Variants of a minibinder against beta-hydroxyacyl-ACP dehydratase

The target is beta-hydroxyacyl-ACP dehydratase from an unclassified member of Candidatus Omnitrophota.

Target sequence: MAAFCFIDGVLELKKNESVTAFYALKGTEEFLEDHFKGFPIMPGVLVFEALKQAAVLLLADLEAKGRAFRLVEADDLKFGRFVKPENRLNIFARLLKKEGSRYFFEGRVDLAAETVRKALTAHFTLEGV

Starting binder sequence: EKERIKELLKQLPGTNRVYWFELLEKAEETLSEERYQELIKVLNRLEEYDEGIKAIEKFLKNQ

Here is the predicted structure of the unmutated complex.
């Protein structure tokens, strides 16, 4: 269910282990216009969507081509810094385990800068559909 | 647009709170323009969601 693609590229993919992707905000995205007057930021739910999309990339590398995945659980979801129009995101997802059709992840999204600036961390579960 | 954001919010389990969008949307809808601009000035001085959530909640309580 992504009306927007938040993956500009893959920096590293370790099969059956983890993926690091990136997304550079253009500053013109629709969600910056309406959210909010005078305070354009990437909504936290979309930052999490970027993380989900990265995890799906890892699973597409592991599973039958074209298989779809849905979020069935998210916990320990913590937001850090605001994501502003000039920011670039580094998006990391690590596969912790697989149980049946469920894949358990930990992930984080950082602002790409000289120092690590955490935008989001989470644990979440995707399920093959 | 806002409808796509709301659809994504429905994917998050009820046991995990990601309500920044709902709070700021409520502030935008219910605060006077002057109070909203005050809130925006406060938010622009902050760096993190936790601080922002608390600021929005405070403004909504004191409107």
């Amino acid at each position: 269910m992504a009306a927007f693609c938040f993956i500009d590229g893959v920096l590293e993919l370790k099969k059956n282990e983890s993926v690091t992707a990136f997304y550079a905000l253009k500053g013109t995205e629709e969600f910056l216009e309406d959210h909010f007057k005078g305070f354009p930021i990437m909504p936290g739910v979309l930052v999490f969507e970027a993380l989900k999309q990265a995890a799906v990339l890892l699973l597409a590398d592991l599973e039958a081509k074209g298989r779809a995945f849905r979020l069935v659980e998210a916990d320990d979801l913590k937001f850090g810094r605001f994501v502003k129009p000039e920011n670039r995101l580094n998006i990391f997802a690590r596969l912790l385990k697989k149980e049946g059709s469920r894949y358990f992840f930990e992930g984080r999204v950082d602002l790409a800068a000289e120092t690590v600036r955490k935008a989001l961390t989470a644990h979440f579960t995707l399920e093959g559909v | 647009e806002k409808e796509r954001i709301k659809e994504l919010l429905k994917q998050l389990p009820g046991t995990n709170r990601v309500y920044w969008f709902e709070l700021l949307e409520k502030a935008e809808e219910t605060l006077s323009e002057e109070r909203y601009q005050e809130l925006i000035k406060v938010l622009n001085r902050l760096e993190e969601y936790d601080e922002g959530i608390k600021a929005i909640e405070k403004f909504l309580k004191n409107q």

Nothing here was measured in an experiment; all structures and binding effects are computational predictions.

Trial 1 makes two swaps in the starting binder, our first baseline: N16D in helix 2 and G52Y in helix 4. This baseline has no reliable placement on the target, so neither old residue can be assigned contacts. Frankly, the double mutant looks like a step backward in the prediction. It has no reliable placement either, so contacts cannot explain the decline, and we cannot separate the added charge from the added bulk. Both swaps are dropped.

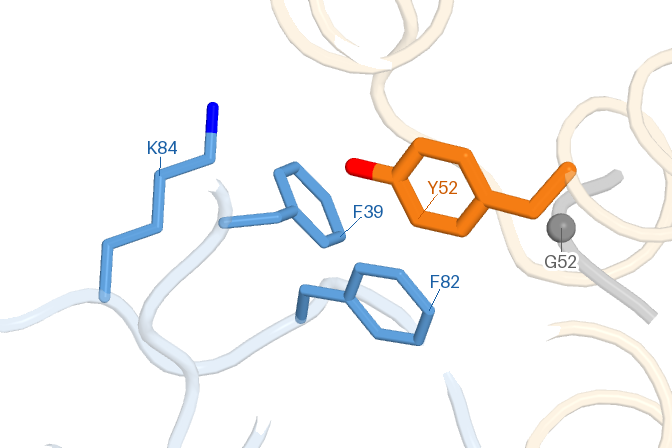
Binder swap G52Y with target F39, F82 and K84, showing the old side chain in gray, the new one in orange and target residues in blue. Only one of the repeated predictions is pictured each time, with dashes for its possible hydrogen bonds; the description keeps to bonds found in a majority of the models.

Trial 2 changes two binder loop residues with L12P and E48K, neither of which has a known partner in this baseline. The prediction places the pair below the baseline, and the binding geometry stays uncertain. Proline restricts the backbone and lysine reverses a charge, so either could be responsible. Neither is kept.

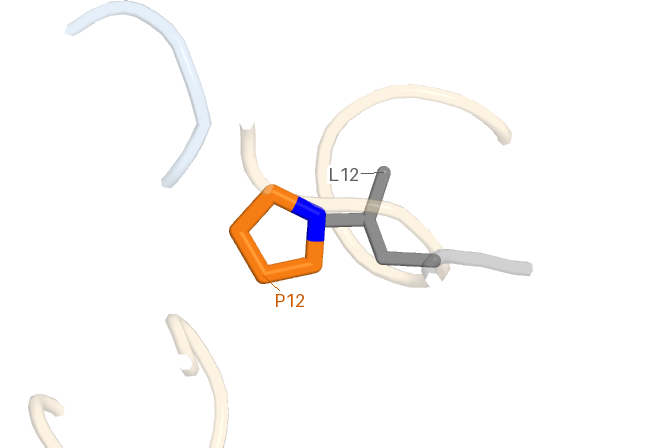
Binder swap L12P, with the old binder laid onto the new pose and no target residue near enough to draw.

Trial 3 is Y49W, which enlarges an aromatic side chain in binder helix 4 whose contacts are undefined. The swap seems not to matter for predicted binding. The tryptophan variant also lacks a dependable pose, so we learn little about which ring fits, and tyrosine stays.

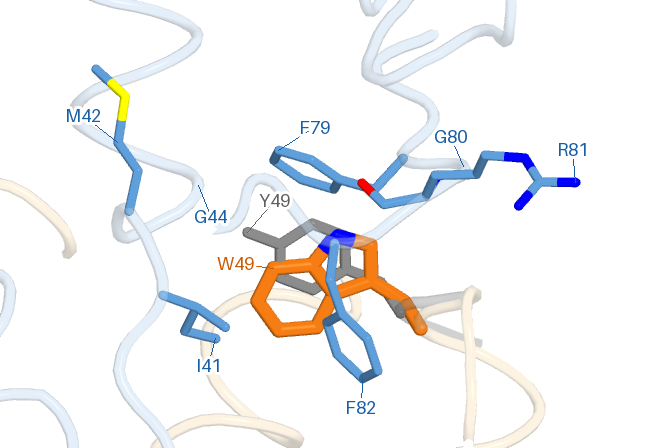
Binder swap Y49W among target I41, M42, G44 and F79 through F82.

Trial 4 returns to binder helix 2 with N16S, shortening a polar residue that has no assigned partner. Predicted binding after the swap is about unchanged. The placement is still unresolved, and a tie between two poorly placed designs is weak evidence that a position is unimportant. The baseline keeps N16.

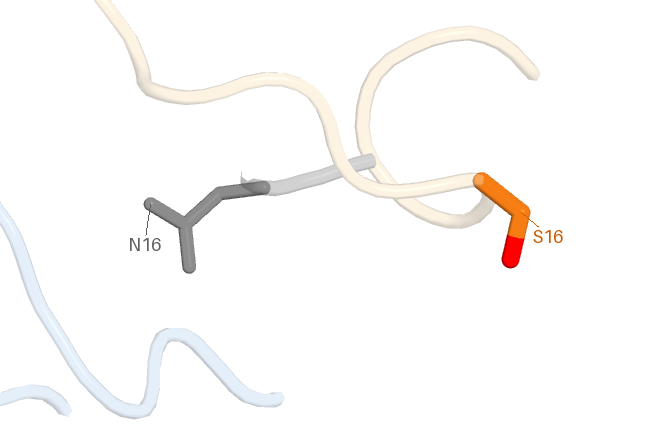
Binder swap N16S, with the old binder overlaid on the new pose and no target residue within drawing range.

Trial 5 puts L43P into binder helix 3, where we cannot say what the leucine touches. The bottom line is poorer predicted binding, and the swap is discarded. There is no trustworthy interface to inspect, but proline lacks the amide hydrogen that a helical hydrogen bond needs, so damage to the helix is a reasonable guess.

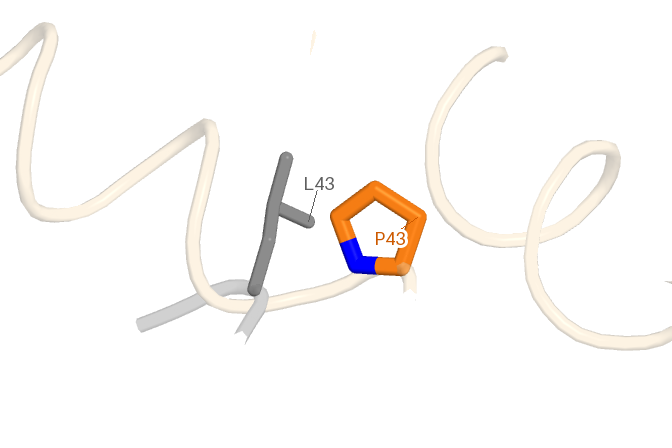
Binder swap L43P, with the old binder superimposed on the new pose and no target residue close enough to show.

Trial 6 is E7D in binder helix 1, again at a residue without established contacts. The mutant looks like a wash in the prediction. Aspartate keeps the negative charge on a shorter side chain, and the binder still has no settled position on the target. The starting design remains the baseline.

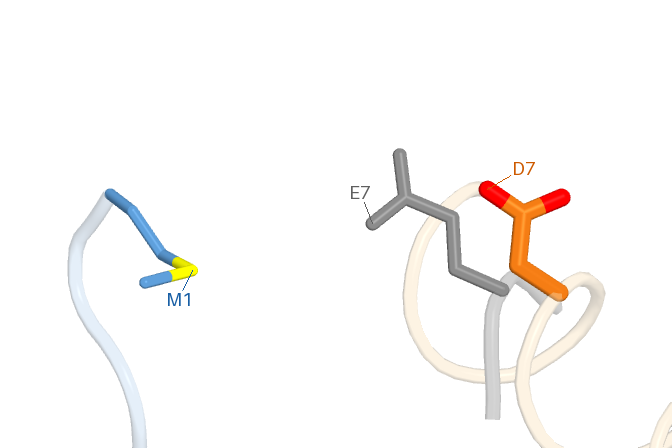
Binder swap E7D with target M1.

Trial 7 makes W20F in binder helix 2, replacing a tryptophan whose partners are unknown. The prediction places this variant far above the baseline. The binder now has a well-defined pose, with its F20 packed against target F39 and F82. A likely reading is that a compact phenyl ring fits among these aromatic side chains where the larger indole cannot. W20F is carried forward, and we now have an interface against which to read other swaps.

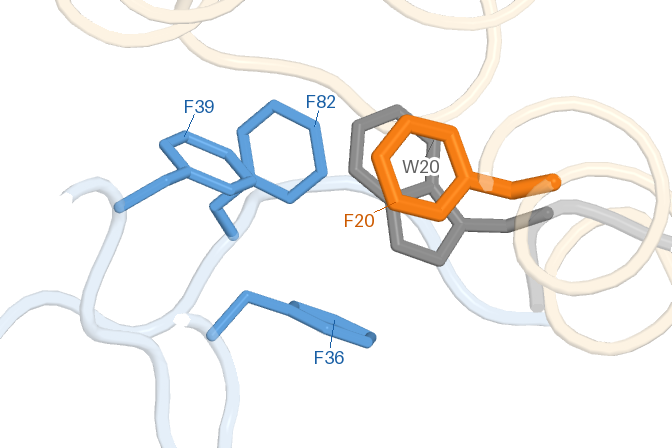
Binder swap W20F with target F36, F39 and F82, the old binder laid onto the new pose.

Trial 8 is L9Q in binder helix 1, where the leucine lies against target V45 and F48. The swap seems to help predicted binding. Q9 keeps the V45 contact and gives up F48. Elsewhere, binder E48 gains a salt bridge to target R81, while binder E47 loses a backbone hydrogen bond to that arginine. Glutamine may suit a partly exposed site, or the benefit may come from the adjustment around R81; the contacts do not settle it. L9Q joins the baseline.

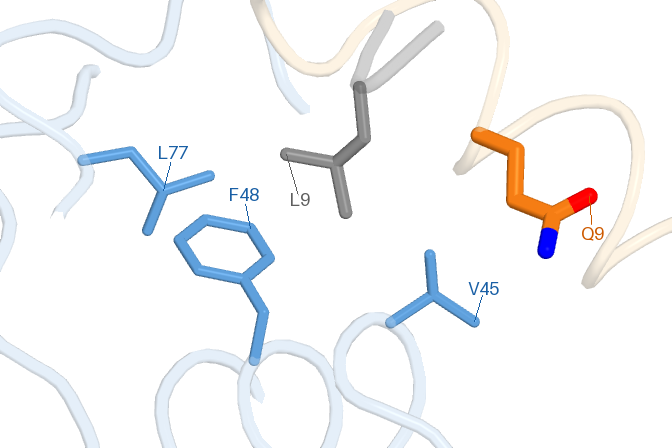
Binder swap L9Q beside target V45, F48 and L77.

Trial 9 combines L12W and E47Q, both in binder loops. L12 rests on target V45, F48 and L77. E47 packs against target R81, forms a salt bridge with it, and shares a backbone-to-backbone hydrogen bond with target F82. Predicted binding after these swaps is greatly reduced. W12 contacts target L71 and A74 instead, suggesting that it is too large for the leucine's site. Q47 keeps the packing and the backbone bond, but an ordinary hydrogen bond replaces the salt bridge. Either change could be costly, and both are dropped.

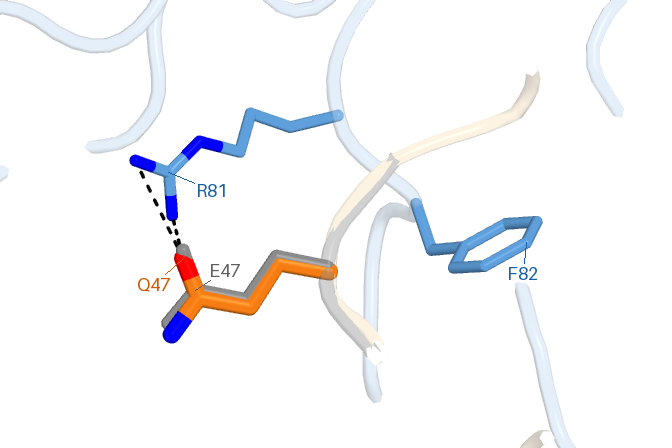
Binder swap E47Q with target R81 and F82.

Trial 10 is L43R in binder helix 3, where the baseline's leucine touches target F39. The bottom line is much poorer predicted binding. The variant can no longer be placed reliably, so there are no new contacts to read. Perhaps a long, positively charged side chain is unwelcome near a target loop that carries K37. Leucine stays.

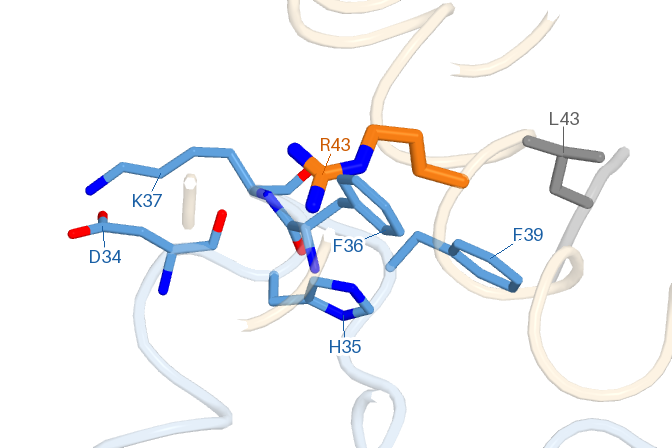
Binder swap L43R, with the variant laid onto the earlier design's pose near target D34, H35, F36, K37 and F39.

Trial 11 makes L24F in binder helix 2, at a leucine that leans on target F36. In the prediction, this mutant looks like a wash. F24 still meets F36, binder F20 gains contact with F36 too, and binder Y36 gains a hydrogen bond to the backbone of target K37. However, binder I40 and N44 both lose their packing against target F39. The gains and losses may simply cancel, and the baseline is unchanged.

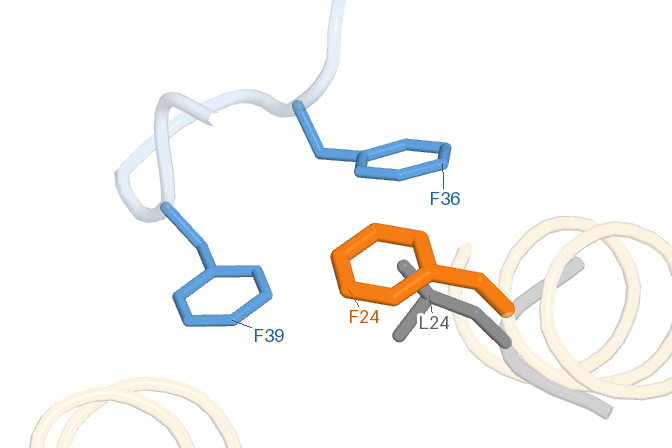
Binder swap L24F beside target F36 and F39.

Trial 12 pairs R17A with L24F, both in binder helix 2. R17 touches target G44 and F79, and L24 touches target F36. The computed ranking puts the pair above the baseline. A17 retains only the F79 contact, while F24 reaches both target F36 and F39. In binder helix 1, I5 now meets target P43, and Q11 hydrogen-bonds to target K52 and packs against target L71. Binder I40 and N44 again lose F39, and N44 also loses a backbone hydrogen bond to target K84.

Since L24F alone makes little difference on the same baseline, the comparison points to R17A, either by itself or in cooperation with F24. Removing a long, charged side chain may let the binder settle more comfortably against this largely nonpolar surface. Both swaps are carried forward.

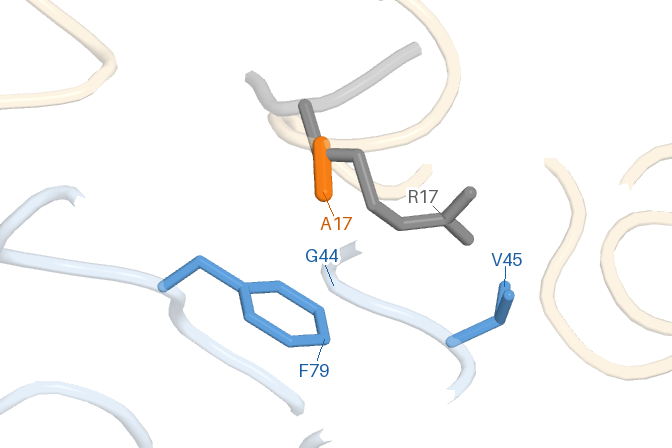
Binder swap R17A with target G44, V45 and F79.

Trial 13 is F21Y in binder helix 2, where the phenylalanine sits against target H35 and F36. The swap appears to have little bearing on predicted binding. Y21 holds both contacts, which suggests that the ring does the work and the hydroxyl is merely tolerated. The baseline keeps F21.

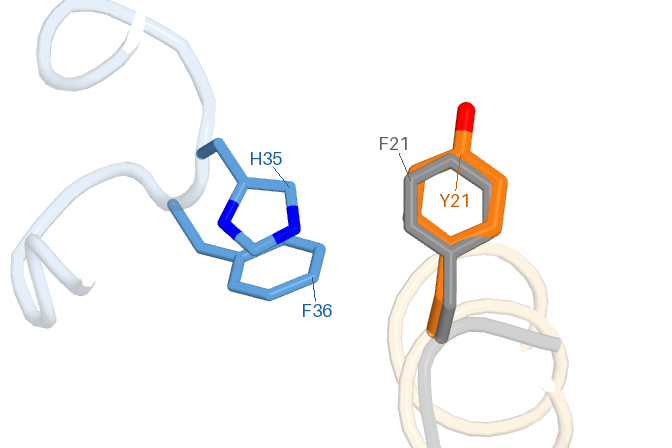
Binder swap F21Y against target H35 and F36.

Trial 14 combines F21N with I40F. Binder F21 contacts target H35 and F36, and I40, in binder helix 3, contacts target G38. Modelled binding after the two swaps is reduced. N21 hydrogen-bonds to H35 but loses the ring's packing, F40 spreads over target K37 and G38, and binder K2 gains packing and a salt bridge with target D34. New contacts, then, need not add up to a better design. Losing the ring is a plausible cause, given that tyrosine is tolerated, but the extra bulk at position 40 could also be to blame. Neither swap is kept.

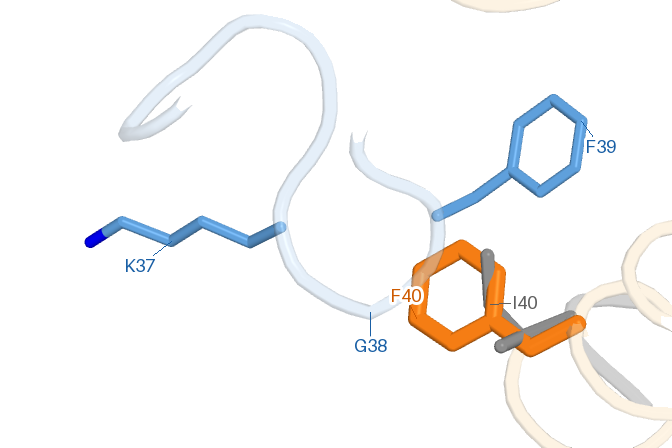
Binder swap I40F with target K37, G38 and F39.

Trial 15 is E28V in binder helix 2, at a glutamate that only grazes target F36. The bottom line is that predicted binding is essentially unaffected. V28 makes no consistent contact with the target, and binder T15 loses its contact with target L77. Position 28 probably lies too far toward the rim to matter much, and E28 stays.

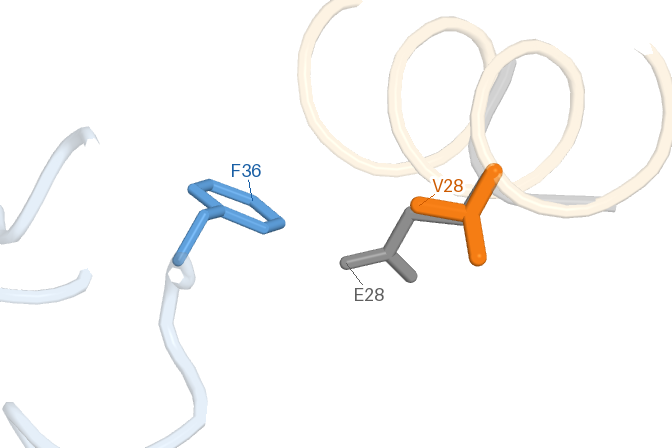
Binder swap E28V with target F36.

Trial 16 revisits binder helix 3 with L43E, replacing the leucine that rests on target F39. Honestly, the mutant looks no better or worse in the prediction. E43 still packs against F39, presumably through its methylene groups, and binder F20 picks up target I41. The position evidently can accept a charge. Arginine's poor showing may therefore reflect its length or positive sign, and proline's its backbone, although the three swaps are made on different baselines. L43 is retained.

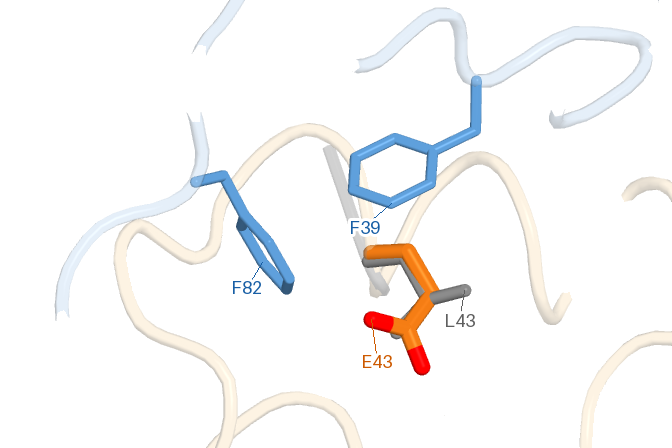
Binder swap L43E near target F39 and F82.

Trial 17 makes Y36L in binder helix 3, where the tyrosine hydrogen-bonds to the backbone of target K37. The prediction places it about level with the baseline. L36 has no lasting contact with the target; binder Q11 also loses target L71, and binder F24 loses target F39. These contacts appear dispensable, perhaps in the hydrogen bond's case because water can take the hydroxyl's place. The swap is not adopted.

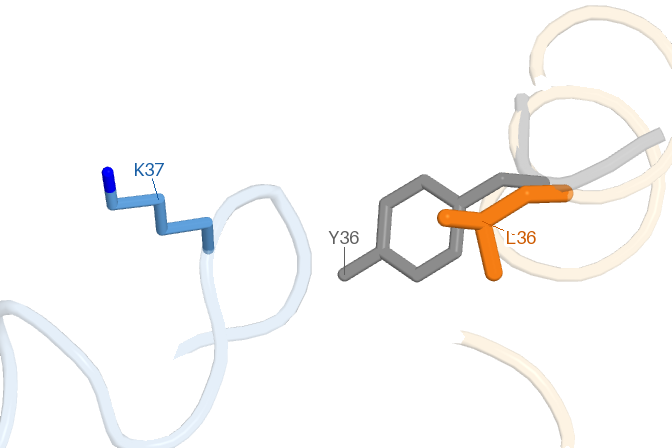
Binder swap Y36L with target K37.

Trial 18 is E28Q, which removes the charge from the binder helix 2 residue that brushes target F36. The swap seems not to matter for predicted binding. Q28 touches F36 just as lightly, while binder K2 gains contact with target D34 and binder I5 loses target P43. Together with the valine result, this suggests a permissive edge position. The baseline stands.

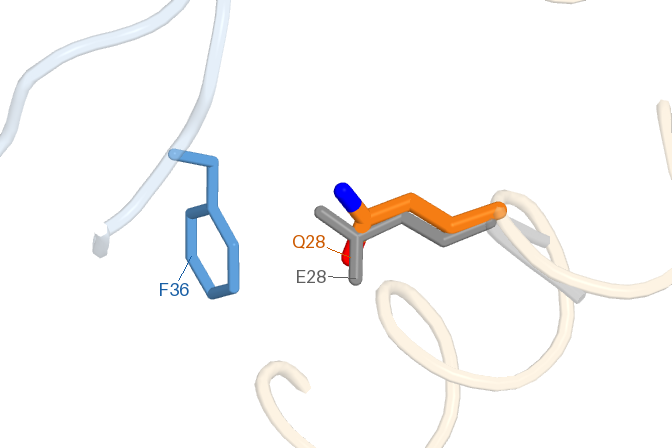
Binder swap E28Q with target F36.

The best design overall is the one from trial 12, which carries L9Q, R17A, W20F and L24F. It ranks far above the start in predicted binding, and its modelled interface is well defined.

Final binder sequence: EKERIKELQKQLPGTNAVYFFELFEKAEETLSEERYQELIKVLNRLEEYDEGIKAIEKFLKNQ

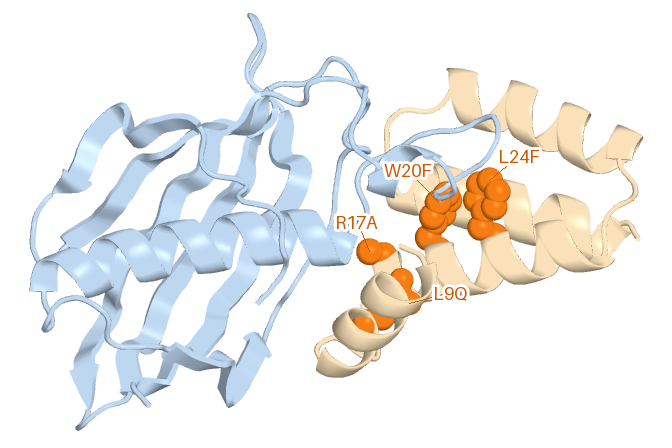
The whole final complex, with the target in pale blue, the binder in pale orange and the side chains that differ from the start as orange spheres.

What the predictions favor against this target is, first, aromatic packing of a suitable size along binder helix 2. The clearest preference is phenylalanine over tryptophan at position 20, facing target F36, F39 and F82. Beside it, position 21 takes phenylalanine or tyrosine against target H35 and F36. Alanine is favored over arginine at position 17, next to target F79, at least when position 24 is phenylalanine.

Around target V45, the favored design uses binder L8, Q9 and L12, with glutamine preferred to leucine at position 9 and L12 also reaching target F48 and L77. Along the target loop from K78 to F82, binder N16 hydrogen-bonds to the backbone of F79, binder E47 and Y49 pair their backbones with F82 and G80, and binder E47 and D50 form salt bridges with R81 and K78. Binder Y49 also packs against this loop and target I41. This suggests a role for acidic side chains, an aromatic ring and an available backbone, though no single swap tests these contacts in a well-placed design.

The predictions leave room for variation at binder positions 28 and 36, and accept leucine or glutamate at 43. They argue against proline or arginine at 43. They also disfavor the pairs N16D with G52Y, L12P with E48K, F21N with I40F and, strongly, L12W with E47Q, without telling us which member of each pair to avoid.